# Interface mutations in a minibinder designed against ribosomal protein L25

The target was the bacterial 50S ribosomal protein L25.

Target sequence: MTRIKAERREKLGKENAKKIRKQSYIPAVIYGQGKVYEHIKVKYGDMMKVLKEGATNFEIELEDGKIYKVRLQDVQIHPVLDQPIHFDFYKLND

Starting binder sequence: SRTRRELRRLLARMREAMRELAREVRRMRRRRPDSGEYERLRRLLRRVRRLYRRLRRRLERGDDVSEAEFSRFFWILVEAQLAIRKAQ

Here is the predicted structure of the unmutated complex.
């Protein structure tokens, strides 16, 4: 029901991840059923809003209009800053 | 800025997660006391308790809570809720 927008990452790796985090994006993956579907970045504020509303299942719309139904499966939290550094989204069927 | 009502609501959610996580830690101790999962849950429970007490103290003293501090409390709650779901 709730939908957020996200963008595919053109570059991967630690340097890109640091760059996008400075822009208030968090790197993430959409995966499931034995495969990886997307490497994306999501806005920190959008994730805060969705999770504050109590949603565990939501939709991610990419820049080309492709939509995934997902649940937040995991979050990597920086051990000193206590801030998210990566999200794992599990792709739901249909 | 966060209102006191929002902070009390967050505190209540952290308390609930802390209690539920403590139950899962006790269950895992009985079943797999030497497992890495048990150790990870135990460490997470300690972190949740520490941050819960910090937020409670802020509210008791009437201290302001910055956006950065709110974020720390919020994300530890999310981590706890995910860990609880995985343990069930």
């Amino acid at each position: 029901m709730t939908r957020i927008k996200a963008e595919r990452r053109e570059k991967l790796g630690k340097e890109n991840a640091k760059k996008i985090r400075k822009q208030s994006y968090i790197p993430a993956v959409i995966y499931g059923q034995g495969k990886v579907y997307e490497h994306i970045k999501v806005k920190y504020g959008d994730m805060m809003k969705v999770l504050k509303e109590g949603a565990t299942n939501f939709e991610i719309e990419l820049e080309d209009g492709k939509i995934y139904k997902v649940r937040l499966q995991d979050v990597q939290i920086h051990p000193v800053l206590d801030q998210p550094i990566h999200f794992d989204f599990y792709k739901l069927n249909d | 800025s966060r209102t006191r009502r929002e902070l009390r609501r967050l505190l209540a959610r952290m308390r609930e997660a802390m209690r539920e996580l403590a139950r899962e830690v006790r269950r895992m101790r009985r079943r797999r006391p030497d497992s890495g999962e048990y150790e990870r849950l135990r460490r997470l429970l300690r972190r949740v308790r520490r941050l819960y007490r910090r937020l409670r103290r802020r509210l008791e003293r009437g201290d302001d809570v910055s956006e950065a501090e709110f974020s720390r409390f919020f994300w530890i709650l999310v981590e706890a809720q995910l860990a609880i779901r995985k343990a069930q």

All structures and effects of mutation described here came from computation, and none was measured by experiment.

## Helix 3 and the target surface from Met48 to Asp82

Trial 1 introduced R72F and K86R into helix 3 of the starting binder, the initial template, and the variant was predicted to bind more weakly. Phe72 still lay against target Asp82 but could not form the salt bridge that Arg72 had made. Arg86 remained paired with target Asp74 but lacked the lysine's hydrogen bond to the backbone of target Gln73. Either polar loss could have contributed, and the template was unchanged.

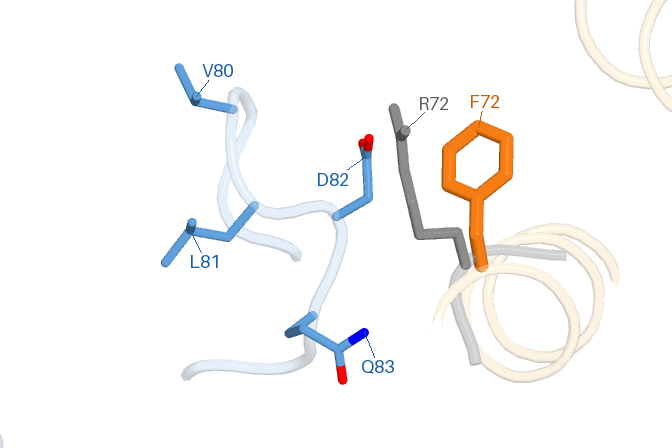
R72F near target Asp82, with the old side chain in gray, the new one in orange and target residues in blue. In every panel, a dashed line is a polar contact in that particular model; the text goes by what most predictions agree on, which may be fewer bonds.

In trial 2, F74L and L82I were together computed to be favorable, and both entered the template. Leu74 covered target Met48, Leu51 and Lys52 just as phenylalanine had, suggesting that a ring was unnecessary. Ile82 kept the leucine's contacts with target Leu72, Asp74 and Val75 and added Gln73 on the same strand. From binder helix 1, Arg9 and Arg13 gained hydrogen bonds to the target backbone. The benefit could not be assigned to either mutation alone.

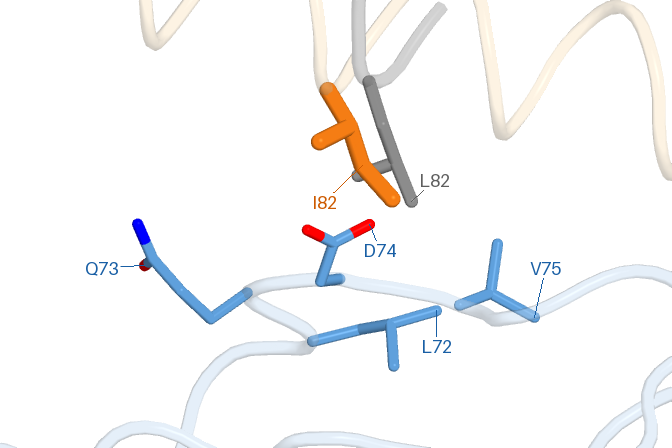
L82I beside target Leu72, Gln73, Asp74 and Val75.

Trial 3 combined R72H with V78L and was, by the model, far less likely to bind, so neither was kept. His72 touched target Asp82 without the former salt bridge. Leu78 reached beyond the valine's partner, target Leu51, to Leu72 and Val75, while binder Glu6 and Arg13 lost their bonds to target Lys52. Broader hydrophobic contact apparently did not offset the polar losses, and the added bulk may itself have disturbed the fit.

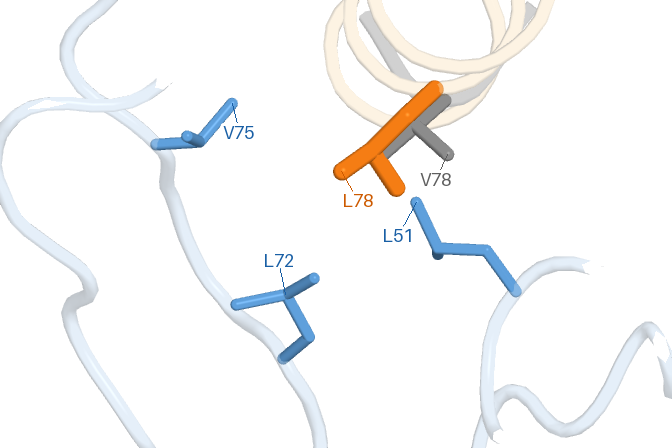
V78L among target Leu51, Leu72 and Val75.

R13H and K86F, in trial 4, gave much weaker predicted binding and were discarded. Arg13 had donated hydrogen bonds to the backbone of target Leu51 and Lys52, which the shorter histidine did not maintain. Phe86 rested against target Gln73 and Asp74, replacing a salt bridge to that aspartate with a nonpolar ring poorly suited to a carboxylate. Both changes were plausible causes.

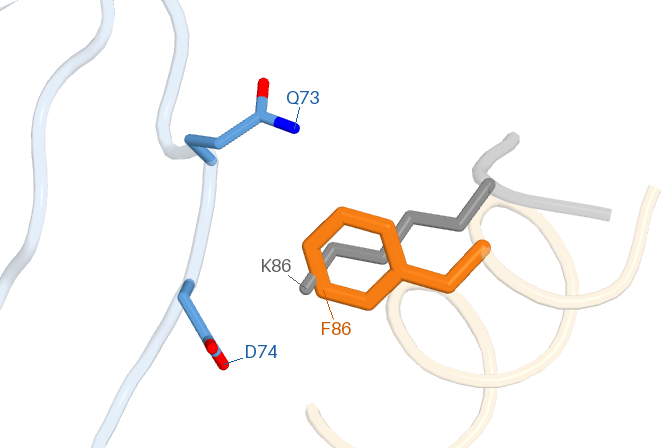
K86F next to target Gln73 and Asp74.

Trial 5 made the single mutation W75L, which was predicted to bind more tightly. At the center of the interface, Trp75 had hydrogen-bonded to target Tyr44 and contacted Met48, Leu51, Ile77, Pro84 and Phe87. Leucine retained only Met48, Ile77 and Pro84. The gain therefore did not come from added contacts; perhaps the smaller side chain let helix 3 settle more easily onto this hydrophobic patch. Leu75 was carried forward.

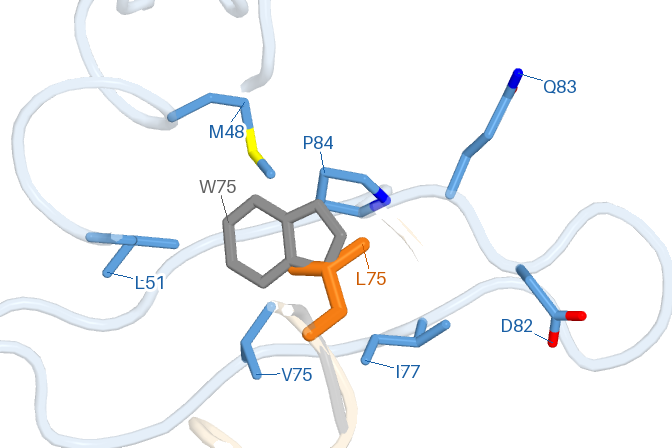
W75L with surrounding target residues, including Met48, Ile77 and Pro84.

## Helix 1 and the region around target Lys52

M14H, tested alone in trial 6, was computed to be strongly unfavorable and was not retained. Neither methionine nor histidine at this helix 1 position engaged the target consistently, so the contacts did not explain the result. Methionine may have supported packing within the binder that a polar ring could not.

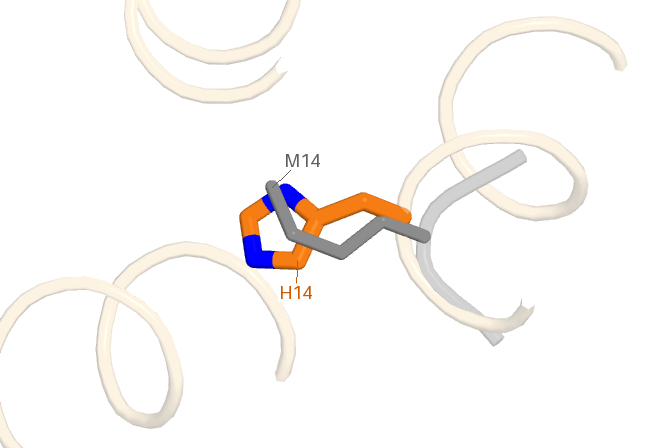
M14H, with no target residue near enough to be shown.

Trial 7 paired R2M with R13F, and predicted binding weakened. In the binder's N-terminal loop, Met2 removed a positive charge from the vicinity of target Lys52 but only grazed that residue. Phe13 could not replace the arginine's hydrogen bonds to the backbone of target Leu51 and Lys52, and binder Ser71 lost its bond to target Tyr44. These losses seemingly outweighed any relief of repulsion, and the template stood.

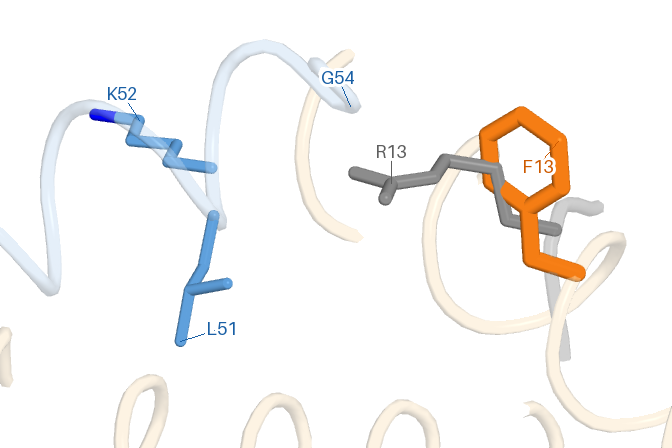
R13F near target Leu51, Lys52 and Gly54.

In trial 8, R13Q alone made the design less likely to bind, by the model, and was rejected. Although glutamine can donate hydrogen bonds, it did not preserve those to the backbone of target Leu51 and Lys52. The salt bridge from binder Glu6 to target Lys52 also disappeared. Polarity thus appeared insufficient at position 13 without the reach or charge of arginine.

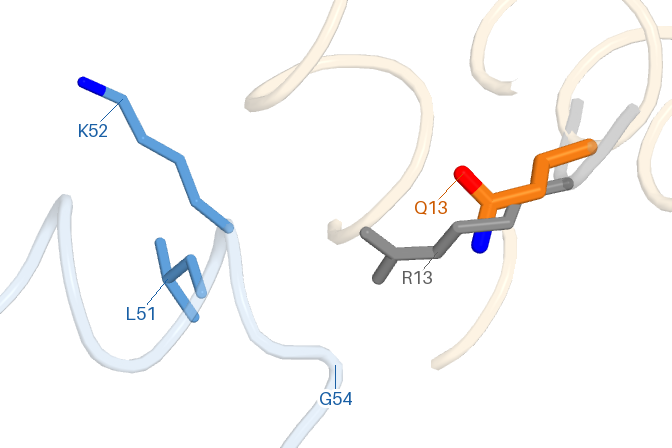
R13Q opposite target Leu51, Lys52 and Gly54.

## Helix 3 along the target strand from Arg71 to Ile77

The variant in trial 9, carrying I82A and R85K, was predicted to bind far more weakly and was dropped. Ile82 had lain along target Leu72, Gln73 and Asp74, whereas alanine merely brushed the latter two. Lys85 kept the positive charge of Arg85 but not its hydrogen bond to the backbone of target Leu72. Binder Arg13 also lost its backbone bonds, suggesting that a looser hold on the strand affected the wider interface.

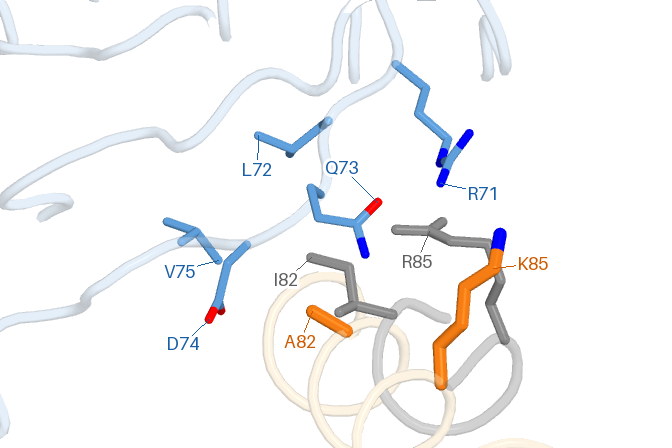
I82A and R85K along target residues Arg71 to Val75.

Trial 10 tested L75M with R85N, a combination computed to be unfavorable. Met75 added target Leu51 and Val75 to the leucine's partners, although binder Leu74 lost contact with target Met48. The short Asn85 gave up the backbone hydrogen bond to target Leu72. Extra hydrophobic contact again seemed not to compensate for a lost polar one, and the template kept Leu75 and Arg85.

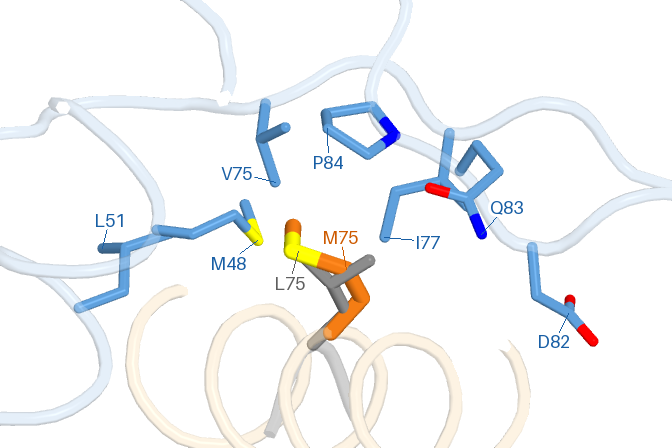
L75M amid target Met48, Leu51, Val75, Ile77 and Pro84.

With F70L and R85Q, trial 11 was much less likely to bind, by the model, and was set aside. Phe70 had rested against target Lys52, which leucine scarcely reached. Gln85 only skimmed target Arg71, Leu72 and Gln73. Although this removed a like charge near target Arg71, it also removed the backbone hydrogen bond, which may have mattered more.

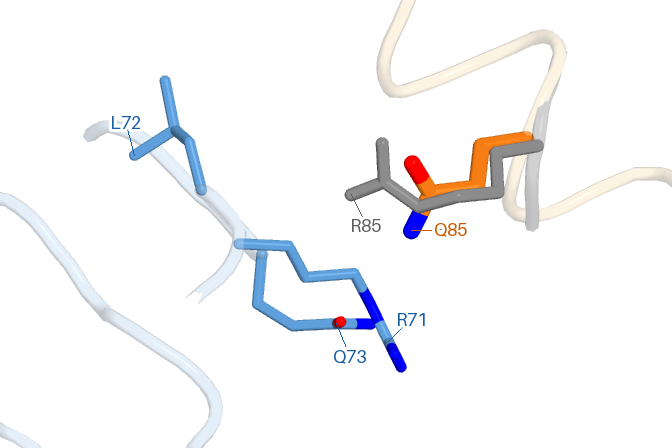
R85Q beside target Arg71, Leu72 and Gln73.

Trial 12 introduced A68K and V78A, and predicted binding tightened, making this variant the template. Position 68 had no persistent target partner before or after, while Ala78 preserved the valine's contact with target Leu51. The contacts offered no clear explanation. A smaller residue at 78 may have eased the approach of helix 3, consistent with trial 3, but Lys68 could also have contributed.

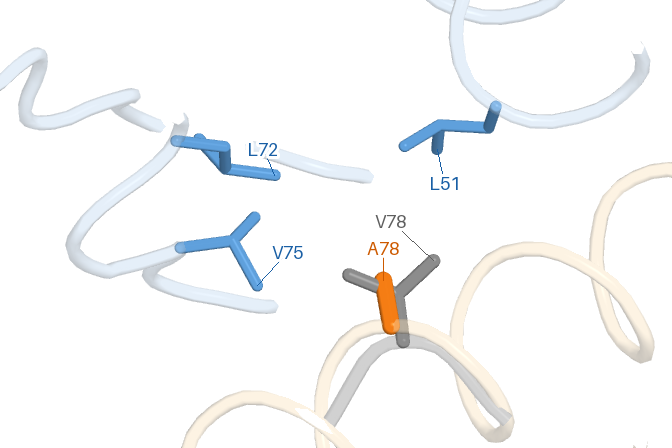
V78A facing target Leu51, Leu72 and Val75.

L75E and E79R were computed to be highly unfavorable in trial 13 and were not adopted. Glu75 gained a hydrogen bond to target Tyr44, as binder Ser71 lost its own, and gave up the leucine's contact with target Ile77. Arg79 stayed against target Ile77 and added a salt bridge to Asp82. The likeliest cost was partial burial of a carboxylate beside target Met48 and Pro84, which the new polar bonds may not have repaid.

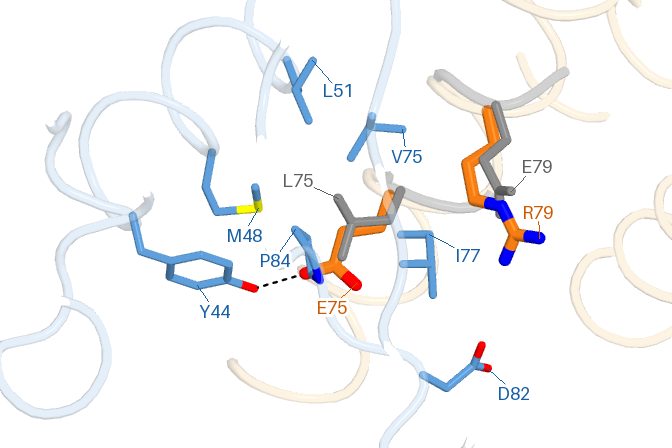
L75E and E79R with target Tyr44, Met48, Ile77, Asp82 and Pro84.

## The interface flanks at target Lys52 and Ile77

Trial 14 brought M14H and E79R together; much weaker binding was predicted, and the template was retained. His14 now hydrogen-bonded to the backbone of target Leu51 and Lys52, but binder Arg13 lost its bond to the former and binder Glu6 its salt bridge to the latter. Arg79 contacted target Ile77 as glutamate had. Given trial 6, the histidine was the more probable cause.

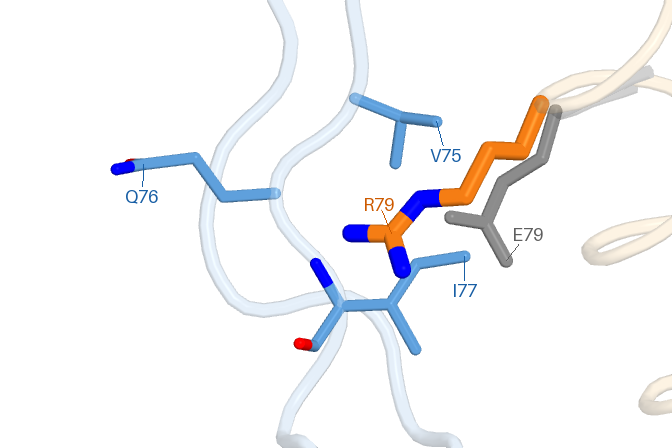
E79R near target Val75, Gln76 and Ile77.

In trial 15, R13F with M14H left the design far less likely to bind, by the model, and both were discarded. Neither new side chain held a lasting contact with the target, and the bonds from Arg13 to the backbone of target Leu51 and Lys52 were gone. The result agreed with the earlier single mutations at these positions.

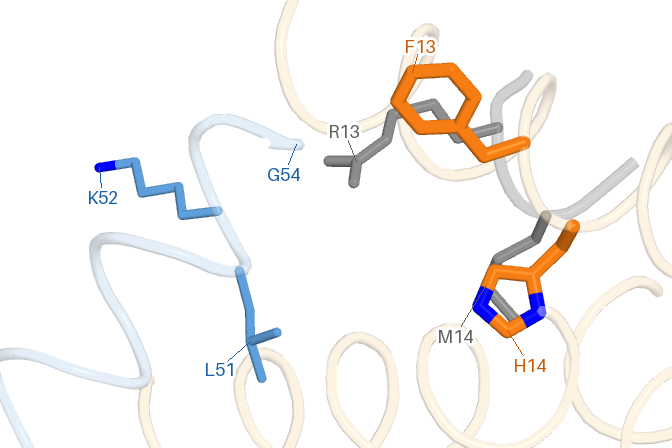
R13F and M14H across from target Leu51, Lys52 and Gly54.

Trial 16, combining R2M and E79R, was computed to be essentially neutral and did not replace the template. Met2 again made only glancing contact with target Lys52, and Arg79 retained the contact with target Ile77, presumably through its aliphatic stem. Unless their effects cancelled, both mutations were tolerated, which pointed to their partners as the main liabilities in trials 7, 13 and 14.

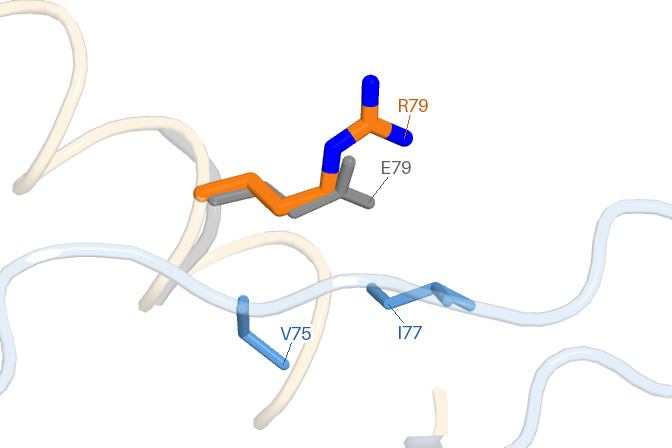
E79R alongside target Val75 and Ile77.

## The edges and middle of the helix 3 face

R72Q and R85W, in trial 17, were predicted to weaken binding greatly and were rejected. Gln72 lost both the salt bridge and the packing with target Asp82. In the template, Arg85 lay against target Arg71 and bonded to the backbone of Leu72 and Gln73; tryptophan instead contacted target Thr56. The binder also shifted on the target, suggesting that these arginines had helped to hold helix 3 in register.

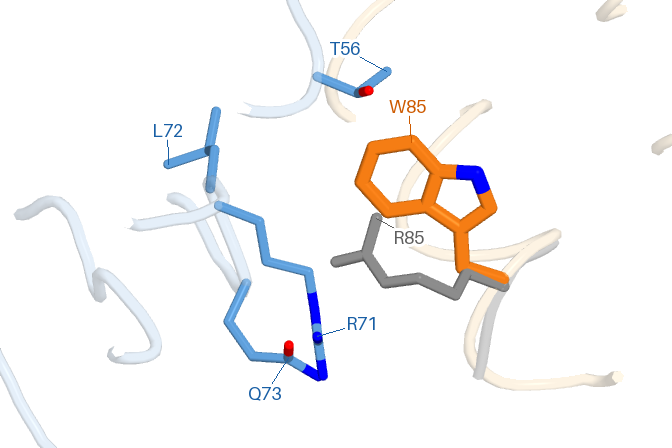
R85W with target Thr56, Arg71, Leu72 and Gln73.

Trial 18 examined A78I alone, which was computed to be unfavorable, so alanine remained. Isoleucine touched target Leu51, as alanine had, and gained no new partner for its extra volume. This supported the inference that the site had little room for a branched side chain.

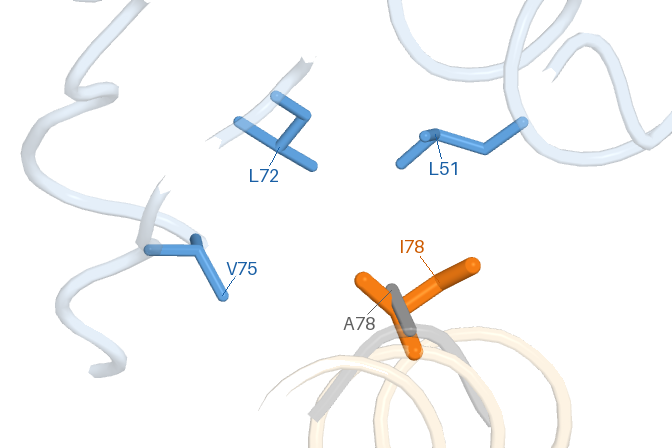
A78I against target Leu51, Leu72 and Val75.

## The interface as a whole

The best design was the template established in trial 12, which carried A68K, F74L, W75L, V78A and L82I. By the model, it was far more likely to bind than the starting design, and its interface was predicted with confidence.

Final binder sequence: SRTRRELRRLLARMREAMRELAREVRRMRRRRPDSGEYERLRRLLRRVRRLYRRLRRRLERGDDVSEKEFSRFLLILAEAQIAIRKAQ

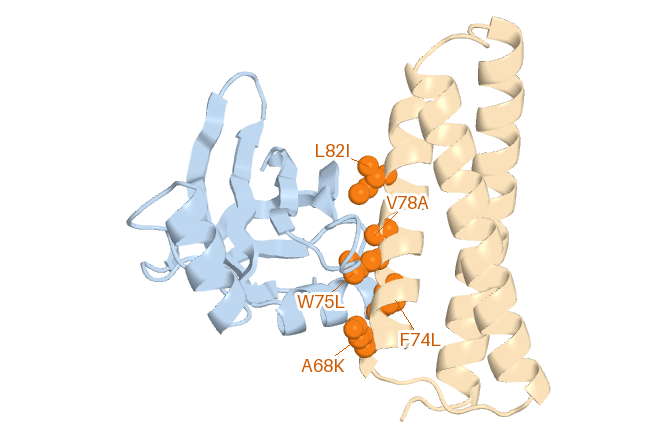
The final complex, with the target in pale blue, the binder in pale orange and side chains differing from the start as orange spheres.

Against L25, the predictions favored a helix with a compact aliphatic face: binder Leu74 and Ala78 against target Leu51, binder Leu75 on target Met48, Ile77 and Pro84, and binder Ile82 along the target strand at Leu72 to Asp74. Among these, only the preferences at 75 and 78 were tested by single mutations.

Around that face, they favored long, positively charged side chains. Binder Arg13 and Arg85 bonded to the target backbone, while binder Arg72 and Lys86 paired with target Asp82 and Asp74, respectively. The evidence was most direct for Arg13, since the others were changed only in combination.

The predictions argued against tryptophan or a negative charge at binder position 75, added bulk at 78, histidine in place of Met14, and trading the polar anchors for shorter or aromatic residues. Positions 2 and 79 appeared more permissive.